A binder to this site on a protostome sulfhydryl oxidase must handle mixed chemistry: acidic side chains that are costly to bury unpaired, leucines that invite nonpolar cover, and loop backbone available for hydrogen bonding. Structures and binding outcomes here are all computed, not measured.

Target: MFVGTIGITGCPLDKLSLGRATWSLLHTMAAYYPEKPTAQQQKEMAGFIKGLSTFYPCLPCAIDFRKNLVLNPPELGSRHELSGWLCLQHNLVNKKCHKPLFDCSRVLERWRYGWADGSCDLPGMD

Starting nanobody: DVQLQASGGGSVQAGGSLRLSCVASQNPFSFYLMGWYRQVPGSQRERVALIFRDKIEYAGSVEGRFTISRDNAKNSIYLQMNNLKPEDSAVYYCRAIRYYDYWGQGTQVTVSS

Co-folded model of the target and the binder:
């Protein structure tokens, strides 16, 4: 069961908020993807990504994502491959939107392990 | 922009060994996630080995036979390929990843029975 709280006074997400939520989910799923995925797990992840590209409710975004999937097929062979691949796709969008690029060699620090300097640690860290 | 030059390919008989080298133009080289990939005609490139900081990852089909290493002073990564099999025949590419990815030109490895 999902544990997030939805505010009762909230409104439909705008394009920016939906995009941010969607990228956060995708990066987190990639960061917890198996290190040695089975063939079935790879097939299921491919189907999930394809489904997202079909049903994402921003039509220009979905069309662009489908084009990128053809040009850059998902790398489903390991956690690092999928996480890196997703980060590279995110940077294609960041470039088009004139946003700062993310260092994809650090994607697992950002989405799973926290930064090496401990700045993401719970209370009690130095 | 990173330029990568892969070398060391060639022909060997099954059971033989080869060592691939990839030199990068950019410094500092240590900030890049580096790897070796291979491709047979008509197929997508597949991961062979990745190296990032002190972590190394191999495709299951090469684990125990191939060893990736990095020499940051020479801006280079290497792939030591031992006990080669005919199914290892492919064009091998090196790749560098940070904000974008960059690919080297391939080097052909051919393993005969």
């Amino acid at each position: 069961m999902f544990v997030g709280t939805i505010g009762i006074t909230g409104c439909p997400l705008d394009k920016l908020s939906l995009g941010r939520a969607t990228w956060s989910l995708l990066h987190t799923m990639a960061a917890y993807y198996p290190e040695k995925p089975t063939a079935q797990q790879q097939k299921e992840m491919a189907g999930f990504i394809k489904g997202l590209s079909t049903f994402y409710p921003c039509l220009p975004c979905a069309i662009d994502f489908r084009k990128n999937l053809v040009l850059n097929p998902p790398e489903l062979g390991s956690r690092h491959e999928l996480s890196g691949w997703l980060c590279l796709q995110h940077n294609l969008v960041n470039k088009k939107c004139h946003k700062p690029l993310f260092d994809c060699s650090r994607v697992l620090e950002r989405w799973r392990y926290g930064w090496a300097d401990g700045s993401c640690d719970l209370p009690g860290m130095d | 922009d990173v330029q990568l030059q892969a070398s060391g390919g060639g022909s060997v008989q099954a059971g033989g060994s080869l060592r691939l080298s990839c030199v990068a133009s950019q410094n500092p080289f240590s900030f890049y996630l580096m790897g070796w990939y291979r491709q047979v005609p008509g197929s997508q490139r597949e991961r062979v080995a990745l190296i990032f900081r002190d972590k190394i990852e191999y495709a299951g089909s090469v684990e125990g036979r191939f060893t990736i290493s990095r020499d940051n002073a020479k801006n280079s990564i290497y792939l030591q390929m031992n006990n080669l099999k005919p199914e290892d025949s492919a064009v091998y590419y090196c790749r560098a990843i940070r904000y974008y990815d960059y690919w080297g030109q391939g080097t052909q490895v051919t393993v005969s029975s």

Numbering runs sequentially along each chain, without an antibody scheme. Every mutation is in the binder and is compared with the baseline, the best design so far.

## Round 1: Y99W

With Y99W, the predicted grip is far worse. In CDR3, Y99 lies against target L101, F102 and D103 and makes a backbone hydrogen bond to target N91. The variant has no reliable pose, perhaps because the larger indole does not fit.

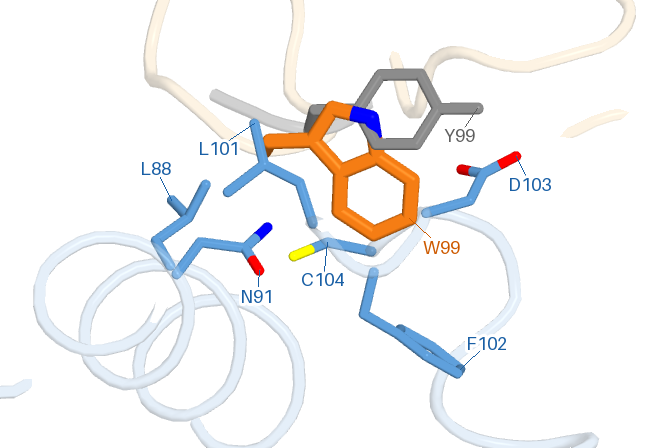
Y99W overlaid on the earlier pose near target N91 and L101–C104, with the old side chain gray, the new one orange and target residues blue. Dashes in these pictures mark polar contacts in a single prediction; the discussion ignores those that don't recur across predictions.

## Round 2: R98Y

Following R98Y, modelled binding is stronger. This CDR3 position gives up a salt bridge to target D103 and a backbone hydrogen bond to C104, and the tyrosine only grazes them. Binder L33 leaves target S105, but Y32 in CDR1 now meets target H80 and G84, which may outweigh the losses. R98Y joins the baseline.

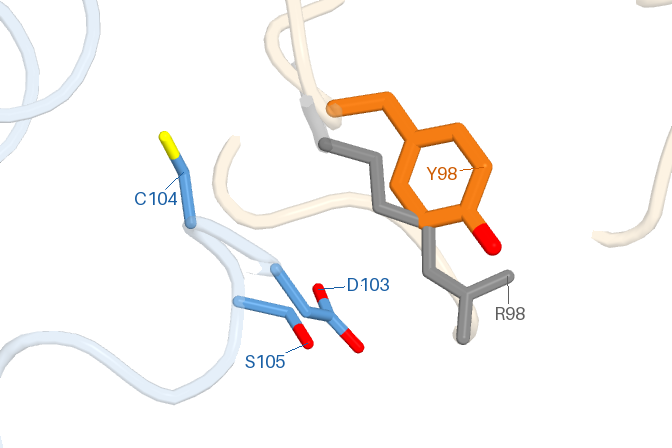
R98Y beside target D103, C104 and S105.

## Round 3: K55A

K55A is predicted to be much looser than the baseline. K55 in CDR2 pairs with target E35 and rests against H80. Alanine has neither the charge nor the reach, and no dependable pose emerges.

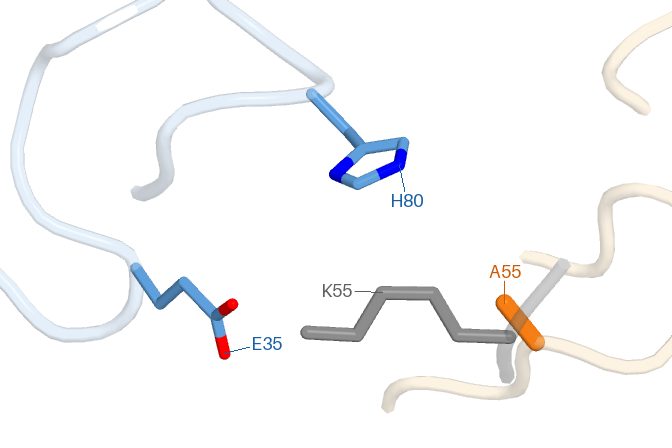
K55A overlaid on the earlier pose near target E35 and H80.

## Round 4: K55Y/Y100L

K55Y/Y100L is a large computed setback, with no settled pose. The pair removes the charge facing target E35 and the CDR3 ring lying on target K95 and L101. This round cannot separate their effects.

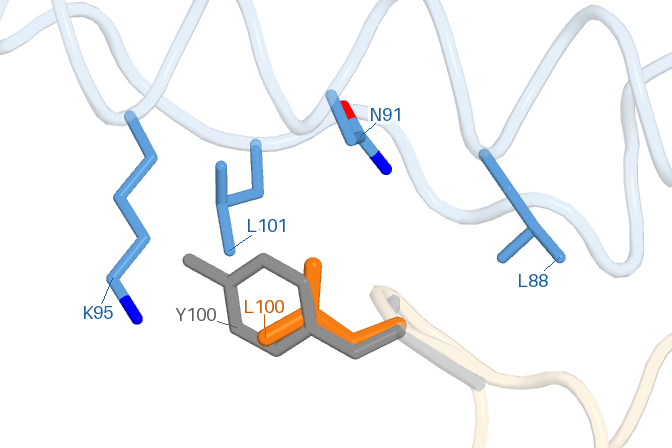
Y100L, within the double mutant, near target L88, N91, K95 and L101.

## Round 5: Y100L

For Y100L alone, predicted binding improves. Leucine drops the contact with target K95 but keeps L101, a natural nonpolar partner, while binder Y98 gains a backbone hydrogen bond to target C104. A smaller side chain may let CDR3 settle, and K55Y becomes the likely culprit in round 4. Y100L is carried forward.

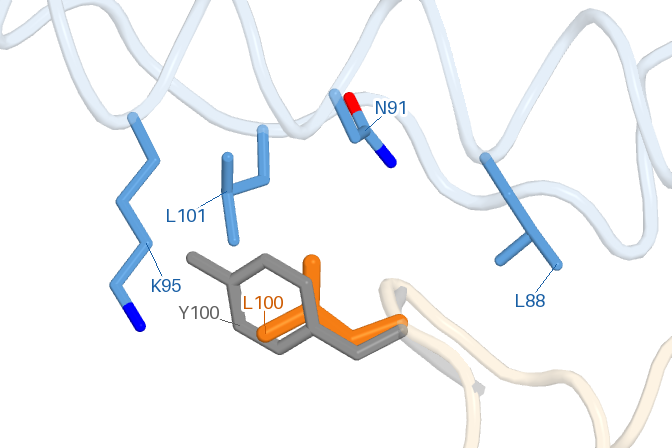
Y100L near target L88, N91, K95 and L101.

## Round 6: S30R

With S30R, the modelled grip is much weaker. S30 in CDR1 only brushes target D103 and S105, and the arginine variant cannot be placed reliably. Such faint contacts do not explain the loss.

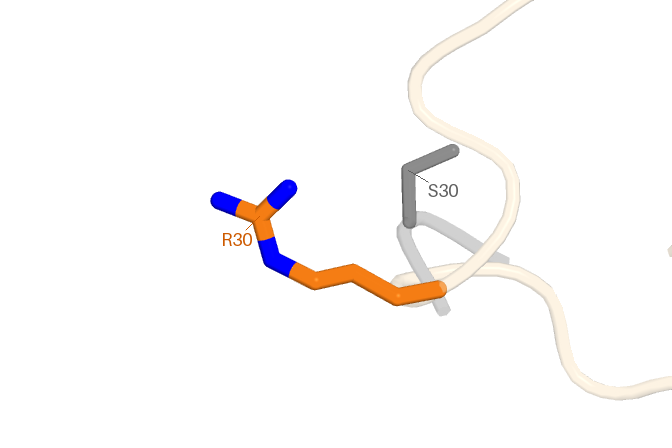
S30R overlaid on the earlier pose, with no target residue close enough to draw.

## Round 7: Y98R

Following Y98R, expected binding is far weaker. Arginine restores the salt bridge to target D103, and binder Q44 and F52 pick up target P73 and S105, respectively. However, binder Y32 loses target H80 and G84, suggesting that its seating matters more than the ion pair.

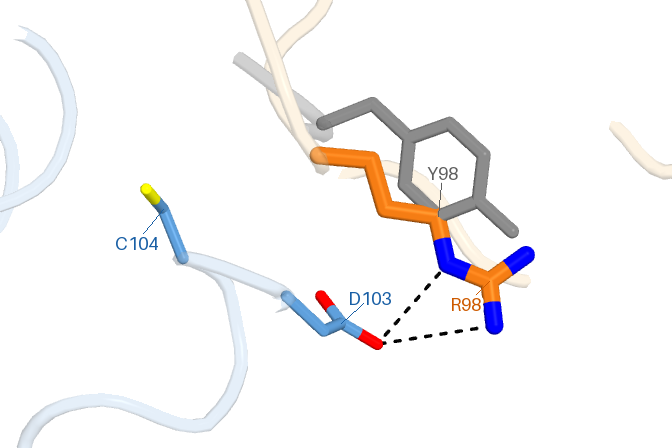
Y98R beside target D103 and C104.

## Round 8: Y32S/Y99T

Y32S/Y99T is likely much looser in the model. Binder Y32 hydrogen-bonds to the target H80 backbone and covers H80, G84, C104, S105 and V107; serine keeps only S105. T99 holds target N91 and L101 but loses F102 and D103. New contacts, from binder R53 to target E109 and binder Y98 to target D103, do not compensate. Either lost ring could be responsible.

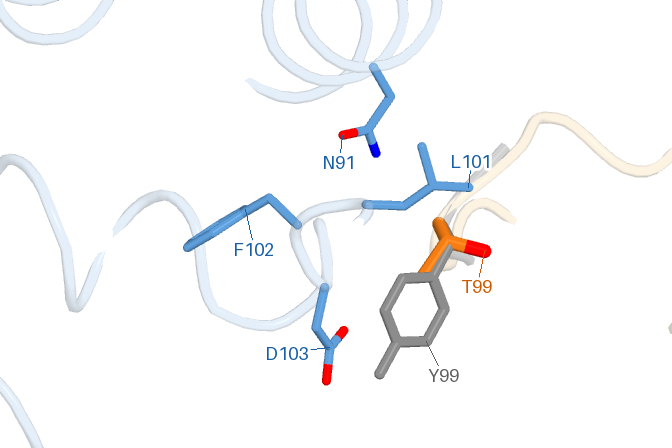
Y99T, within the double mutant, near target N91, L101, F102 and D103.

## Round 9: F31W

F31W is a major predicted setback and leaves the pose uncertain. F31 in CDR1 scarcely reaches target S105, so its contacts offer little explanation. Extra bulk might disturb the loop carrying binder Y32.

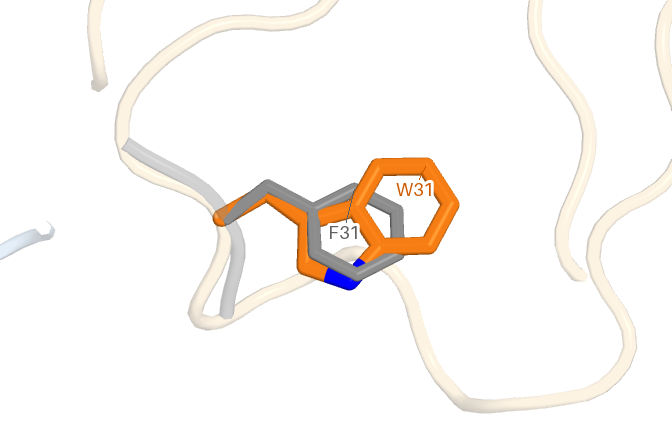
F31W, with no target residue close enough to draw.

## Round 10: Y32D

Under Y32D, computed binding suffers badly, and no reliable pose remains. Aspartate is probably too short to reach the target H80 backbone, and it puts a charge where the ring covers target G84 and V107.

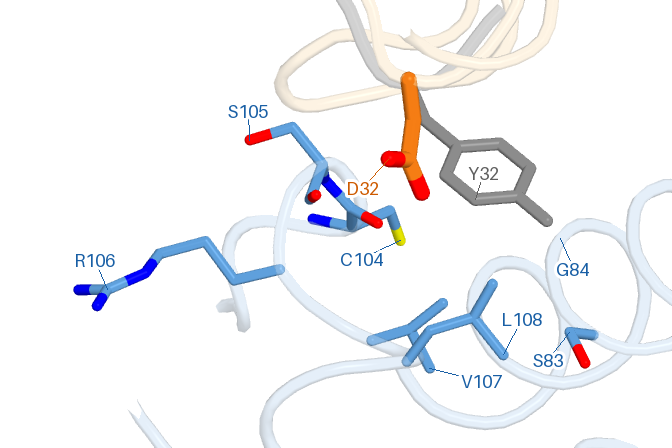
Y32D overlaid on the earlier pose near target S83, G84 and C104–L108.

## Round 11: K55N

With K55N, the predicted grip is far poorer. Asparagine makes no lasting contact with target E35 or H80, and neighbouring binder D54 loses its hydrogen bond to H80. Polarity alone apparently cannot replace lysine's length and charge.

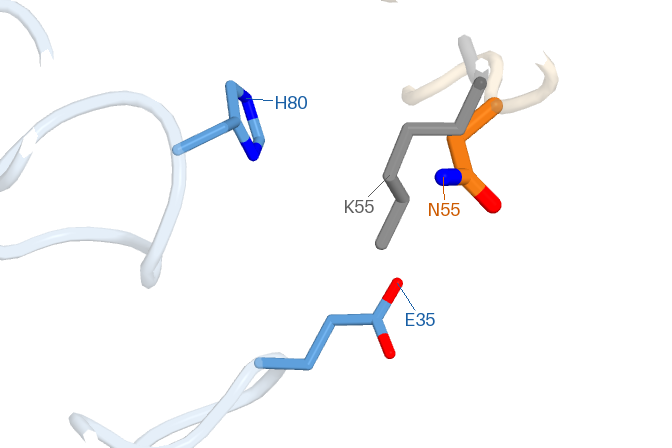
K55N near target E35 and H80.

## Round 12: Y98D

Following Y98D, modelled binding is much weaker, although the backbone hydrogen bond to target C104 survives. No contact is lost; repulsion from nearby target D103 is a plausible cause.

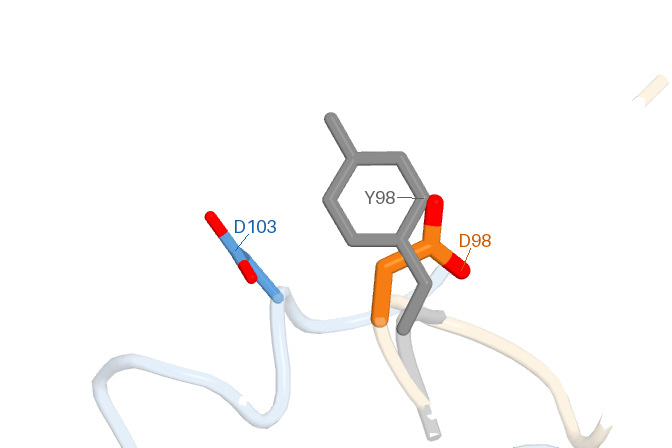
Y98D beside target D103.

## Round 13: D101S

D101S is expected to be far looser, with no trustworthy pose. Binder D101 in CDR3 rests on target L88. A leucine has no need for a charged partner, so the aspartate may instead help shape its own loop.

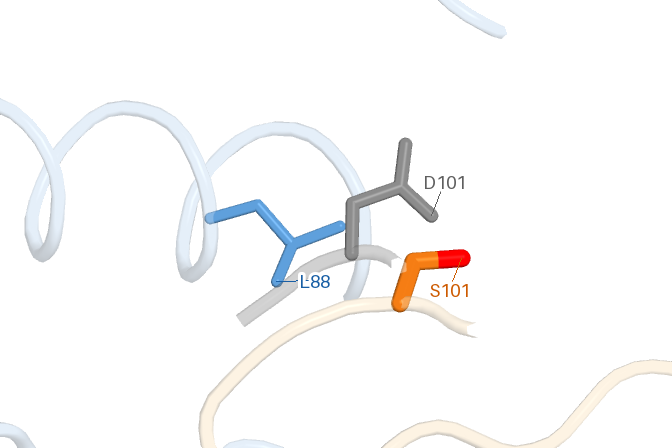
D101S beside target L88.

## Round 14: D101V

D101V is a severe computed setback. Valine looks a better chemical match for target L88, yet the variant finds no dependable placement. Hydrophobicity does not seem to replace what aspartate supplies.

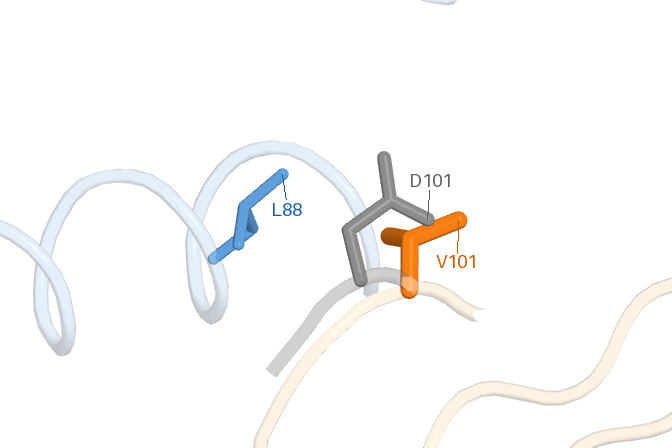
D101V beside target L88.

## Round 15: R95K

For R95K, predicted binding suffers heavily and the pose becomes unreliable. R95, at the base of CDR3, forms a salt bridge with target E75. Lysine keeps the charge, so arginine's reach or its forked hydrogen-bonding group probably matters.

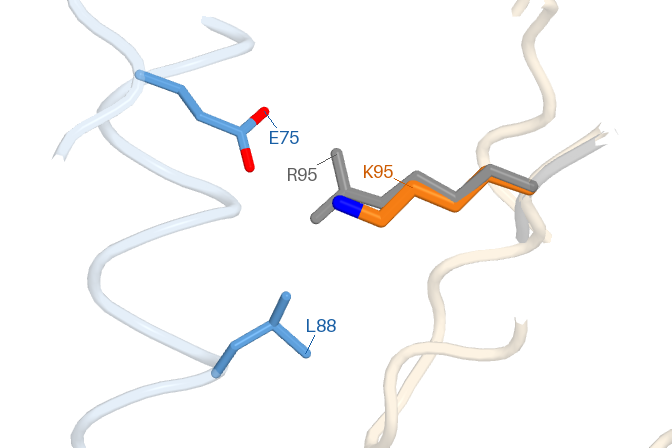
R95K overlaid on the earlier pose near target E75 and L88.

## Round 16: Y32F/D101F

With Y32F/D101F, the modelled grip is far worse, with no clear pose. The pair removes the hydroxyl that likely bonds to the target H80 backbone and puts a bulky ring by target L88. Since other replacements of binder D101 already fare badly, the hydroxyl's value stays unresolved.

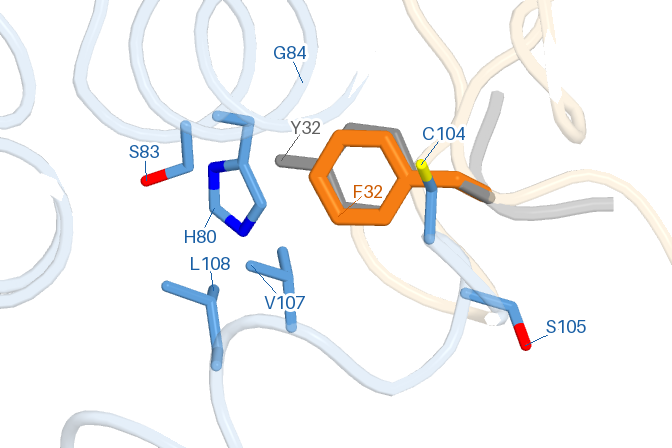
Y32F, within the double mutant, near target H80, S83, G84, C104, S105, V107 and L108.

## Round 17: Y32P

Following Y32P, expected binding is much weaker and the pose is indeterminate. Proline can neither span the surface from target H80 to V107 nor donate a hydrogen bond, and it may also distort CDR1.

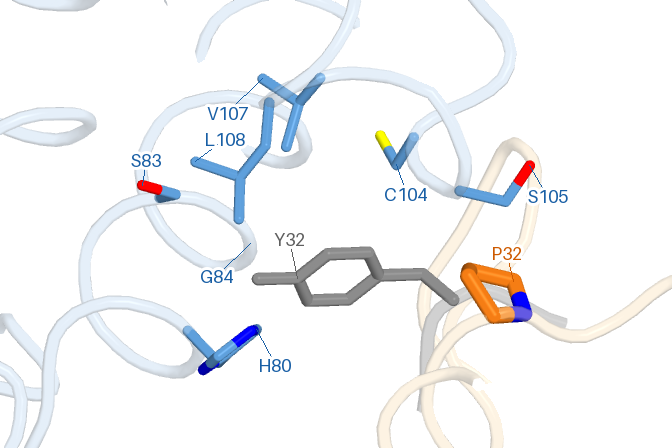
Y32P near target H80, S83, G84, C104, S105, V107 and L108.

## Round 18: R53P/Y98R

R53P/Y98R is predicted to be tighter than the baseline. In CDR2, R53 only skims target S105, and proline makes no steady contact. R98 regains the salt bridge to target D103, this time with binder Y32 still seated, and binder D54 now leans on target H80.

Y98R alone loses heavily on this same baseline, so R53P makes the difference, at least alongside R98. Proline may stiffen CDR2 or remove a repulsion, since R53 lies near target R106 in the starting design. Both mutations are kept.

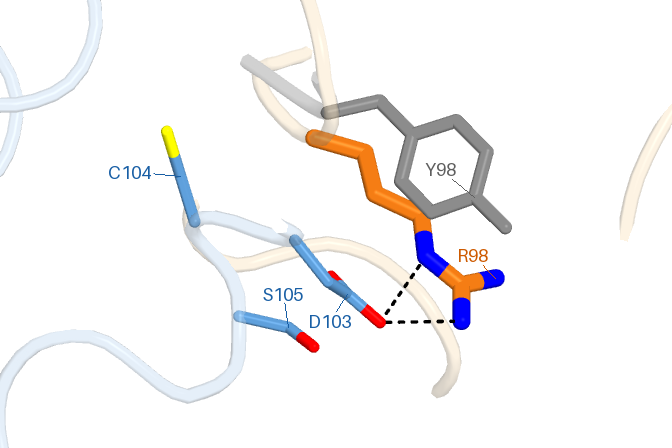
Y98R, within the double mutant, beside target D103, C104 and S105.

## Round 19: S30R

S30R on this baseline is a large predicted setback. Serine's faint touch on target S105 gives way to no stable contact. Binder L33 moves onto S105 while Y32 loses target H80 and G84, suggesting that CDR1 shifts unfavorably.

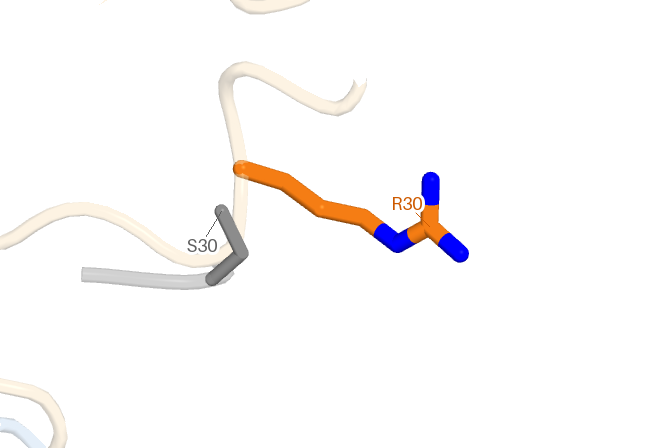
S30R, with no target residue close enough to draw.

## What the predictions favor

The best design is that of round 18, which differs from the start by R53P/Y100L, position 98 having returned to arginine. Its interface is confidently modelled, and its predicted binding is far better than the start's.

Final nanobody: DVQLQASGGGSVQAGGSLRLSCVASQNPFSFYLMGWYRQVPGSQRERVALIFPDKIEYAGSVEGRFTISRDNAKNSIYLQMNNLKPEDSAVYYCRAIRYLDYWGQGTQVTVSS

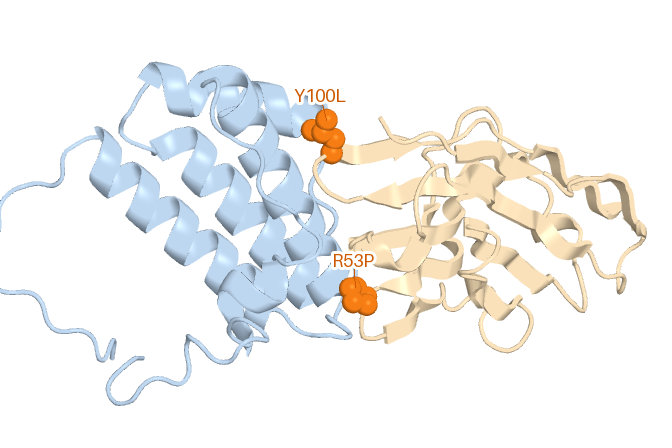
The whole final complex, target pale blue and binder pale orange, with side chains that differ from the start as orange spheres.

The predictions favor a tyrosine at binder position 32, bonded to the target H80 backbone and spread over G84, C104, S105 and V107. Around it, long basic side chains answer the target's acids: K55 for E35, R95 for E75, R98 for D103 and the untested framework R47 for E81. R98 pays off only when Y32 stays seated, as it does with proline at 53.

In CDR3, backbone hydrogen bonds to target N91 and C104 accompany a tyrosine at 99 along target L101–D103, a leucine at 100 on target L101, and an aspartate at 101 by target L88.

The models argue against shrinking binder Y32, neutralizing K55, exchanging R95 for lysine, replacing D101, placing an acid at 98 or enlarging Y99. They also disfavor added bulk at binder positions 30 and 31, even though these hardly touch the target.